The target is a heavy-metal-associated domain-containing protein from Methanosarcinaceae.

Target sequence: MTEDTIRIEGMACGHCQATVDKAIKSVNGVQDVNVDLENKQATVTYDPATASLDEIKSAVSNAGYTVVE

Starting antibody Fv, with heavy (HC) and light (LC) chains each numbered sequentially: VH: EVQLQQSGPELVKPGASVKISCKASGYTFTNSRINWMKQSPEKSLEWIGEIGSGNGERTDNQKFKAKATLTVDKSSSTAYMQLKSLTSEDSAVYYCARISMDYWGQGTSVTVSS VL: DIVLTQSPASLAVSLGQRATISCRASESLLYKNNNALQWYQQKPGQPPKVLIYAAKLLQSGVPARFSGSGSGTDFSLNIHPVEEDDIAMYFCQQDKDDVYTFGGGTKLEIK

Folding the sequences together gives this model.
């Protein structure tokens, strides 16, 4: 299992936490997600044999948020 | 700059339909979602629903599910809301807004003649 | 649906003083570690503009004289010091459940 943190702009709503959490969890191989609205980031634990960071970033973008970096 | 430009005011008869447009610019339309709100003459606000600009997936307020149909046209970066079977209770200003409601369209006034 | 009750319906405040607007939810708005409550300002002829999200987080570009507080079911928007530009309608809004709802609004005037 690997843990990475992605920075996310556009999370300026109460439901943003749930939307991003759900989008990341939809990626096969994701085990855990922690979305931090105040610090504009998500910490993701995933199996690198099954999921990639690029897939996770794409899921966030498709949900309507901007991944920074 | 981010802009949501809505279509102009509508004056319609009871029983008719109207289709309101919301054209987006200044951001990547397909990587976002569009919300629709109704504001009554007494200034009360109601959420109608949300549509994914890229995938067309809808989340509807059940109260409006039979009244409003939400669609998107990715090629023109435009979201649409169709209101059908209009009555005087549908007279209001309608707004579109981005997913976090940080940017709103200017509003579209719909008046259903009594 | 979650009902939001704002009070007062209107208030008049002297320039430089404090205005406090209350929003009470019919059930807790706590979602994990955040409250799913926003505050909006709406001036005549304009769409609403978000001031505060997640009960207390200040939207980019909004002056620090706006602040939000509260948790669970009881929330407040505080404006201090009140300026002439603050004459507007103010709404709370919740987005905890699948159906978003708004408060009835509070009109702020300068006396």
């Amino acid at each position: 299992m690997t843990e990475d943190t992605i920075r996310i702009e556009g999370m300026a709503c109460g439901h943003c936490q749930a939307t991003v959490d759900k989008a990341i969890k939809s990626v096969n191989g994701v085990q855990d997600v922690n979305v931090d609205l105040e610090n504009k980031q998500a910490t993701v634990t995933y199996d690198p044999a099954t999921a990639s960071l690029d897939e996770i970033k794409s899921a966030v973008s498709n949900a309507g948020y901007t991944v920074v970096e | 700059e981010v802009q949501l430009q809505q279509s102009g005011p509508e004056l319609v008869k009871p029983g008719a339909s109207v289709k309101i447009s919301c054209k987006a610019s200044g951001y990547t339309f397909t990587n976002s979602r569009i919300n629709w709100m109704k504001q009554s003459p007494e200034k009360s606000l109601e959420w109608i629903g949300e549509i994914g600009s890229g995938n067309g997936e809808r989340t509807d307020n059940q109260k409006f599910k039979a009244k409003a149909t939400l669609t998107v046209d990715k090629s023109s970066s435009t979201a649409y809301m169709q209101l059908k079977s209009l009555t005087s209770e549908d007279s209001a200003v309608y707004y579109c807004a981005r997913i976090s409601m940080d940017y709103w369209g200017q509003g579209t006034s719909v008046t259903v003649s009594s | 649906d979650i009902v939001l009750t704002q009070s007062p319906a209107s208030l008049a405040v002297s320039l430089g003083q404090r205005a406090t607007i209350s929003c009470r939810a019919s059930e807790s708005l706590l979602y994990k570690n955040n409250n799913a409550l926003q505050w909006y300002q709406q001036k005549p002829g304009q769409p609403p503009k978000v001031l505060i999200y997640a009960a207390k987080l200040l939207q980019s570009g909004v002056p620090a004289r706006f602040s939000g507080s509260g948790s669970g079911t009881d929330f407040s928007l505080n404006i201090h010091p009140v300026e002439e530009d603050d004459i507007a309608m103010y709404f709370c809004q919740q987005d905890k459940d699948d159906v978003y709802t708004f408060g009835g609004g509070t009109k702020l005037e300068i006396k």

All structures here, and every verdict on whether a change helps, hurts or preserves binding, are computed rather than measured.

## Mutant 1: HC I99M + LC N35D + LC A36G + LC D95Y

HC Ile99 rests against target Tyr65 and LC Ala36 against Gly14, while LC Asn35 has no steady contact. LC Asp95, in CDR-L3, hydrogen-bonds to the backbone of target Gly14 and His15 and to the His15 side chain.

The combination is predicted to be damaging, so the starting design remains the baseline. The model cannot place the mutant reliably. Losing the aspartate's hydrogen bonds is one plausible cause among four replacements.

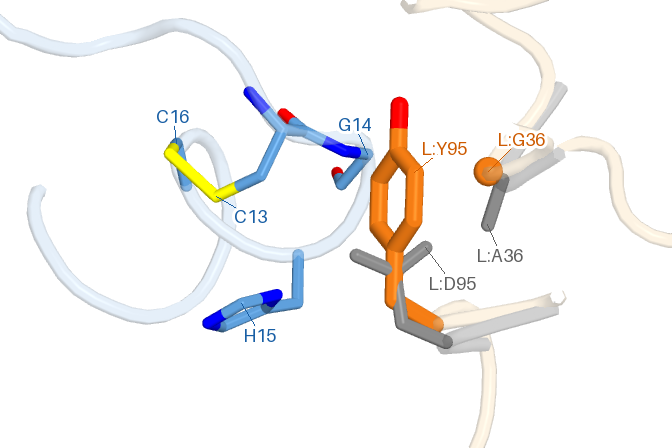
LC D95Y and A36G overlaid on the baseline pose, with old side chains gray, new ones orange and target Cys13 to Cys16 blue. In every panel, a dashed line is a polar contact in that particular model; a bond that most other predictions lack is treated as absent in the text.

## Mutant 2: LC Y31L + N34R + Q38M + D95L

In CDR-L1, LC Tyr31 lies against target Gln17 and Ala18, LC Asn34 hydrogen-bonds to Gln17, and LC Gln38 to the Gly14 backbone. LC Asp95 holds target Gly14 and His15.

By the model, this mutant is less likely to bind. No convincing pose emerges, perhaps because methionine and leucine cannot reproduce the hydrogen bonds to the target's backbone.

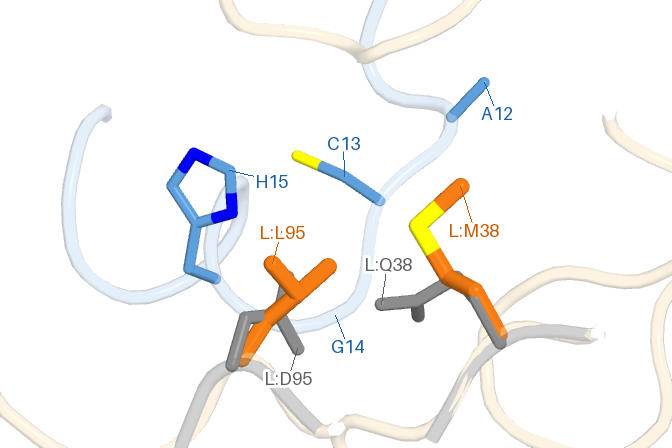
LC D95L and Q38M overlaid on the baseline pose beside target Ala12 to His15.

## Mutant 3: LC Y31H + Y53D

LC Tyr31 covers target Gln17 and Ala18. LC Tyr53, a framework residue, meets target Ala12 and Cys13 and hydrogen-bonds to Lys40.

The pair is predicted to be severely damaging, and its placement is uncertain. Both replacements shrink the surface available for packing, and aspartate may also put an unwelcome charge against a largely nonpolar patch.

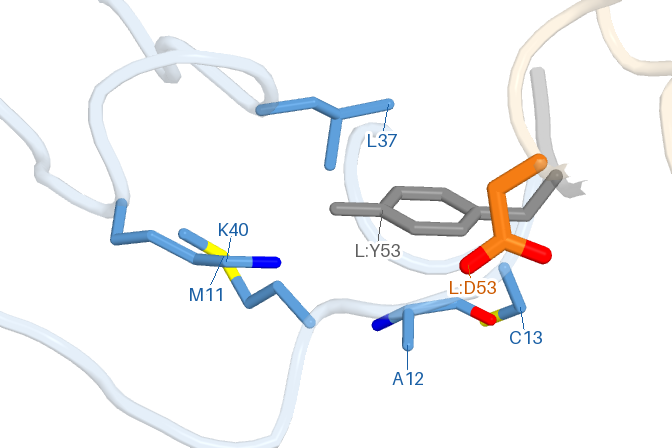
LC Y53D overlaid on the baseline pose near target Ala12, Cys13 and Lys40.

## Mutant 4: HC N31S + I99L

HC Asn31, in CDR-H1, only grazes the target from Ser61 to Tyr65. HC Ile99, in CDR-H3, touches target Tyr65.

These replacements are predicted to be tolerated, with no clear gain, and are not kept. HC Ser31 makes a backbone-to-backbone hydrogen bond with target Gly64, and HC Leu99 contacts Gly64 and Tyr65, while LC Tyr53 loses its bond to Lys40. Leucine probably does much the same hydrophobic job as isoleucine.

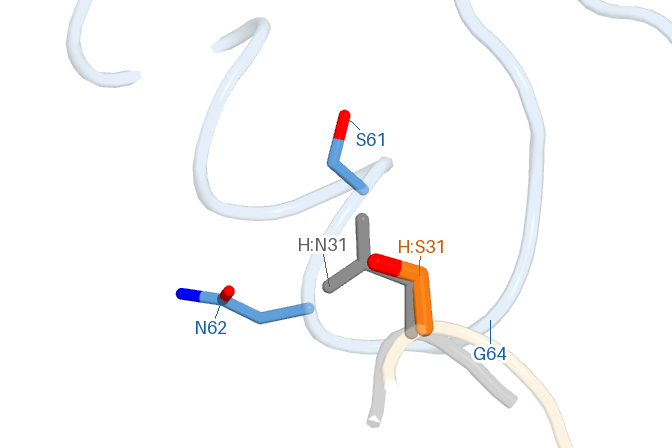
HC N31S beside target Ser61, Asn62 and Gly64.

## Mutant 5: LC Y53F + D95Y

The hydroxyl of LC Tyr53 bonds to target Lys40, and LC Asp95 bonds to Gly14 and His15 at the start of a target helix.

The model finds this mutant far less likely to bind and gives it no dependable pose. A helix's first turn exposes backbone NH groups that suit a small carboxylate, so a bulky tyrosine may fit poorly. The missing hydroxyl at LC position 53 could also contribute.

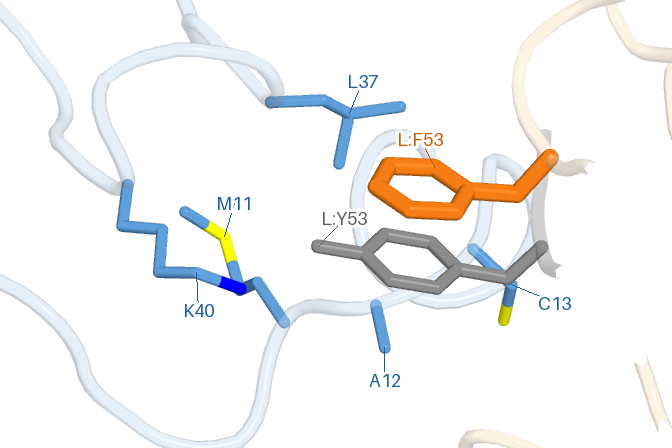
LC Y53F with target Ala12, Cys13, Leu37 and Lys40.

## Mutant 6: LC Y53F + D95N

The same contacts are involved: LC Tyr53 with target Lys40, and LC Asp95 with Gly14 and His15. Asparagine has aspartate's size without its charge.

This pair is predicted to be damaging. LC Phe53 still meets target Ala12 and Cys13 but cannot bond to Lys40, and LC Asn95 keeps only the hydrogen bond to the His15 backbone. The setback is milder than in mutant 5, suggesting that asparagine imitates aspartate better than tyrosine does.

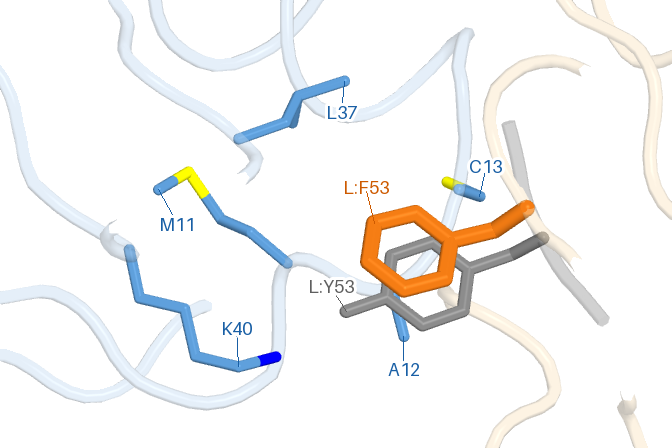
LC Y53F near target Met11 to Cys13, Leu37 and Lys40.

## Mutant 7: HC N55P + LC A36G

HC Asn55, in CDR-H2, has no lasting contact with the target. LC Ala36 sits against target Gly14.

The replacements are predicted to be advantageous, and both enter the baseline. HC Pro55 stays out of contact, and LC Gly36 only brushes target Gly14. Elsewhere, HC Tyr27, Thr28 and Thr30 settle against target Gly64, Ser61 and Asn62, while light-chain contacts with Ala18 and Lys40 are reduced. The antibody may sit slightly differently, though neither replacement can be credited alone.

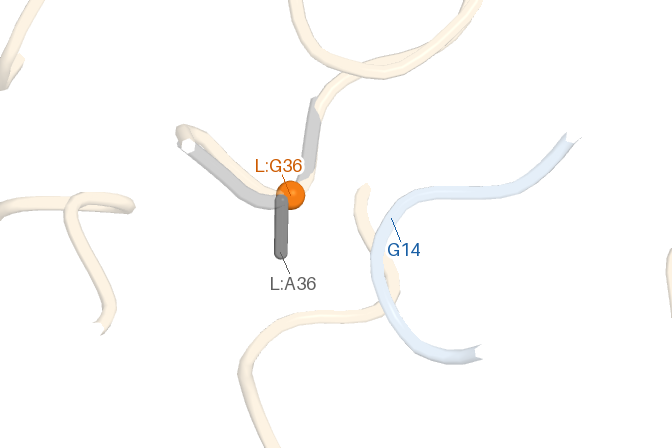
LC A36G next to target Gly14.

## Mutant 8: HC T30Y + R33M

Both positions belong to CDR-H1. HC Thr30 touches target Asn62, whereas HC Arg33 has no consistent partner.

By the model, binding is about as likely as before, and the baseline stands. HC Tyr30 also touches target Asn62, HC Met33 finds no partner, and HC Ile99 loses a contact with Thr19. The larger ring appears to add little.

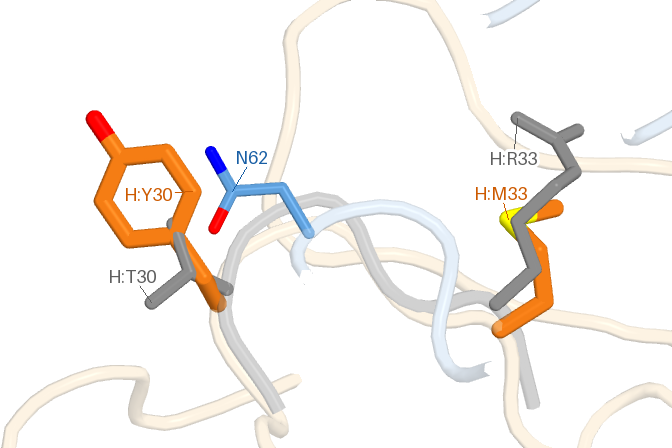
HC T30Y and R33M with target Asn62.

## Mutant 9: HC G56I + LC N35F + LC L57Y + LC K96Y

LC Leu57, in CDR-L2, leans on target Leu37 and Glu38. LC Asn35 skims target Gly14, while HC Gly56 and LC Lys96 make no steady contact.

This mutant is more likely to bind, by the model, and all four replacements carry forward. LC Tyr57 keeps leucine's partners, and the other three remain peripheral. LC Tyr31 regains target Ala18, LC Asn34 meets Leu37, and LC Tyr53 bonds to the Leu37 backbone, although some contacts with Cys13, Thr19 and Asn62 disappear. A better fit around target Leu37 may explain the group's gain.

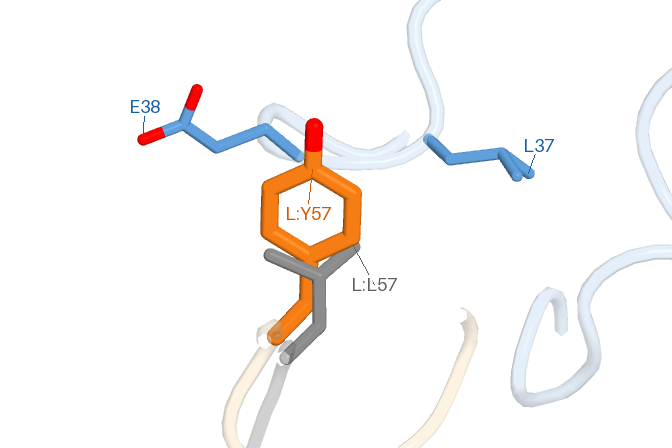
LC L57Y against target Leu37 and Glu38.

## Mutant 10: HC D102V + LC D95L

HC Asp102, in CDR-H3, touches target Ala12, and LC Asp95 still bonds to the backbone of Gly14 and His15.

Replacing both is predicted to be highly damaging, and no trustworthy pose results. Leucine could leave the target's backbone groups without partners, but valine's share of the harm is unknown.

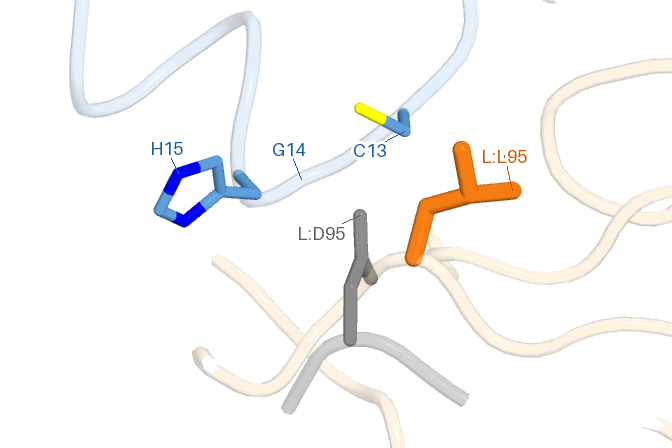
LC D95L beside target Cys13, Gly14 and His15.

## Mutant 11: HC R33K + LC D95N

HC Arg33 lacks a stable contact in this baseline, while LC Asp95 holds target Gly14 and His15. Both replacements are chemically conservative.

Binding becomes much less likely, by the model. LC Asn95 loses the backbone bonds and touches target Cys13 instead, and HC Lys33 just reaches Ala63. The pose shifts, shedding heavy-chain contacts with target Ser61 and Gly64. This fits a need for negative charge at the helix start, although LC D95N is not tested alone.

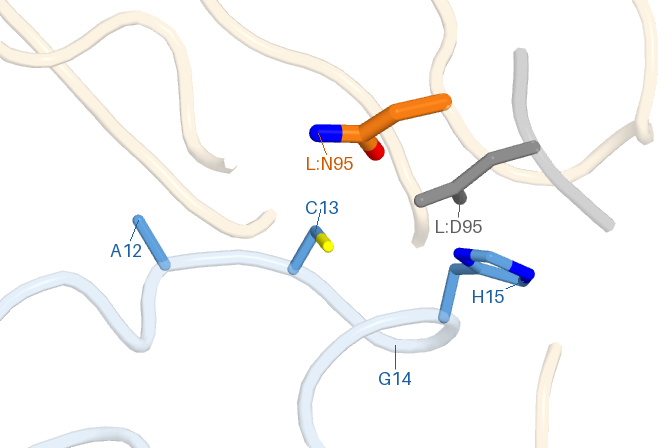
LC D95N with target Ala12 to His15.

## Mutant 12: HC T30S + LC Y57E

HC Thr30 contacts target Asn62, and LC Tyr57 lies across Leu37 and Glu38.

The model predicts a strongly damaging effect. HC Ser30 loses its contact, and LC Glu57 gives up target Leu37 while bringing a negative charge close to Glu38. Repulsion and lost packing probably outweigh gains elsewhere, including a salt bridge from LC Lys32 to target Asp21.

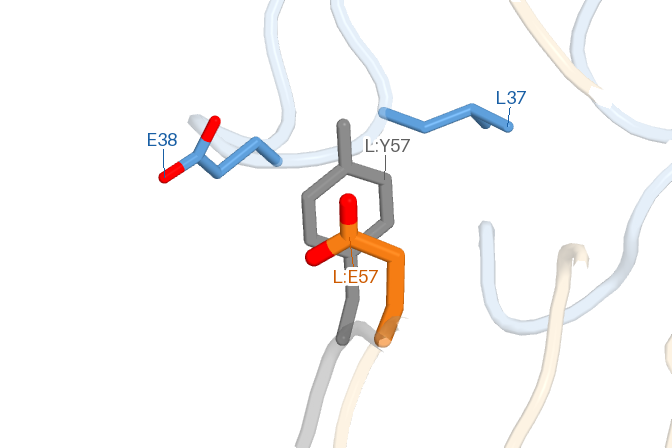
LC Y57E beside target Leu37 and Glu38.

## Mutant 13: HC T28S + LC Y57S

HC Thr28 rests on target Ser61 and Asn62, and LC Tyr57 on Leu37 and Glu38.

With two serines, the antibody is far less likely to bind, by the model. Neither keeps a steady contact, and heavy-chain contacts with target Gly64 also go. No charge is introduced, so the loss of side-chain bulk is a likely explanation.

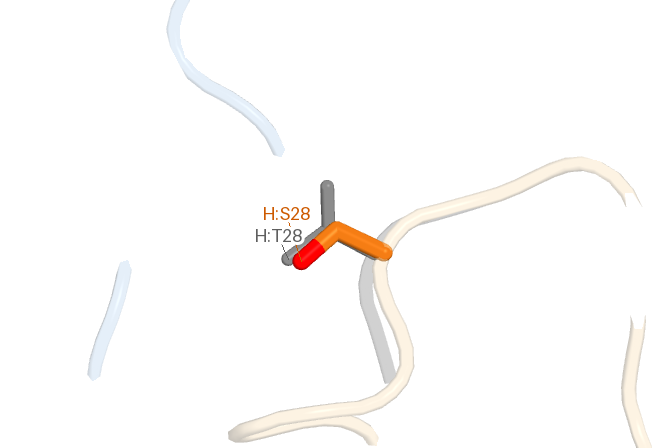
HC T28S with the baseline overlaid on the new pose and no target residue near enough to draw.

## Mutant 14: HC N31Q + S100V

HC Asn31 shares a backbone hydrogen bond with target Asn62. HC Ser100, in CDR-H3, bonds to the backbone of target Gly10 and nestles against Ala12 and Cys13.

This pair is predicted to be very damaging, leaving the pose unresolved. Valine lacks serine's hydroxyl and may crowd the target loop, though the longer glutamine could matter too.

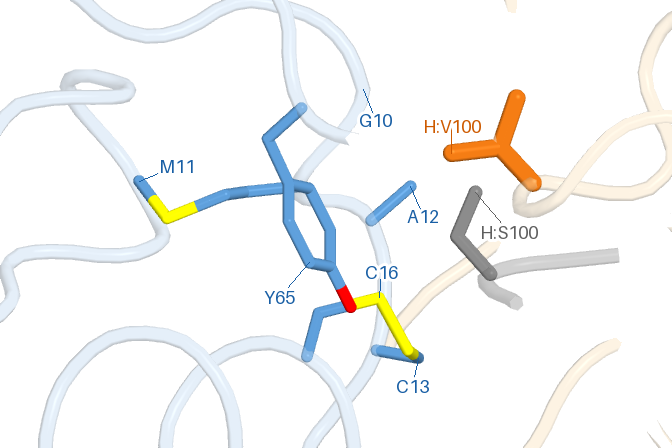
HC S100V among target Gly10 to Cys13, Cys16 and Tyr65.

## Mutant 15: HC S32L + M101F

HC Ser32, in CDR-H1, makes a backbone hydrogen bond with target Asn62. HC Met101, in CDR-H3, has no regular target contact.

The replacements are predicted to be advantageous and join the baseline. Neither new residue steadily touches the target, so direct contacts do not explain the gain. The loops may rearrange: HC Thr28 now bonds to target Thr66, HC Thr30 meets Ser61, and HC Asn31 bonds to the Asn62 backbone, while some earlier contacts with Ser61 and Gly64 vanish.

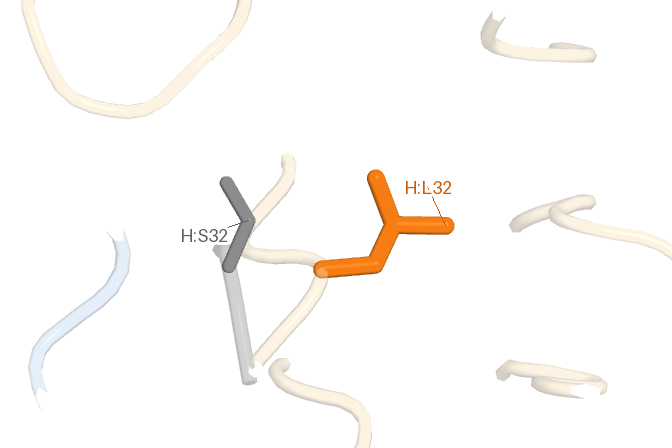
HC S32L with the previous baseline overlaid on the new pose and no target residue within drawing range.

## What this target wants

Mutant 15 is the best design overall and, by the model, far more likely to bind than the starting antibody. It carries HC S32L + N55P + G56I + M101F and LC N35F + A36G + L57Y + K96Y.

Final sequence: VH: EVQLQQSGPELVKPGASVKISCKASGYTFTNLRINWMKQSPEKSLEWIGEIGSGPIERTDNQKFKAKATLTVDKSSSTAYMQLKSLTSEDSAVYYCARISFDYWGQGTSVTVSS VL: DIVLTQSPASLAVSLGQRATISCRASESLLYKNNFGLQWYQQKPGQPPKVLIYAAKYLQSGVPARFSGSGSGTDFSLNIHPVEEDDIAMYFCQQDYDDVYTFGGGTKLEIK

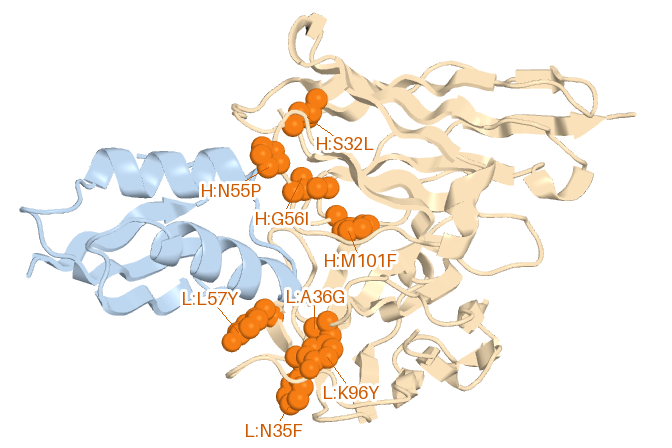
The final complex, with the target pale blue, the antibody pale orange and the side chains that differ from the start as orange spheres.

The predictions favor compact polar partners for the target backbone from Gly10 to His15: aspartate at LC 95, glutamine at LC 38 and serine at HC 100. Around these, they favor broad packing surfaces, with LC Tyr31 on target Gln17 and Ala18, LC Tyr53 on Ala12, Cys13 and Leu37, and LC Tyr57 on Leu37 and Glu38. Isoleucine or leucine at HC 99 suits target Tyr65.

Polar contacts complete the modelled interface. CDR-H1 follows target Ser61 to Thr66, LC Asn33 and Asn34 bond to Gln17, and LC Lys32 and HC Arg98 form salt bridges with Asp21 and Glu9.

Because every mutant combines replacements, advice on single positions is inferred. The predictions argue against replacing LC Asp95, even with asparagine, putting acidic residues at LC 53 or 57, shrinking LC 57 to serine, or placing a branched nonpolar side chain at HC 100.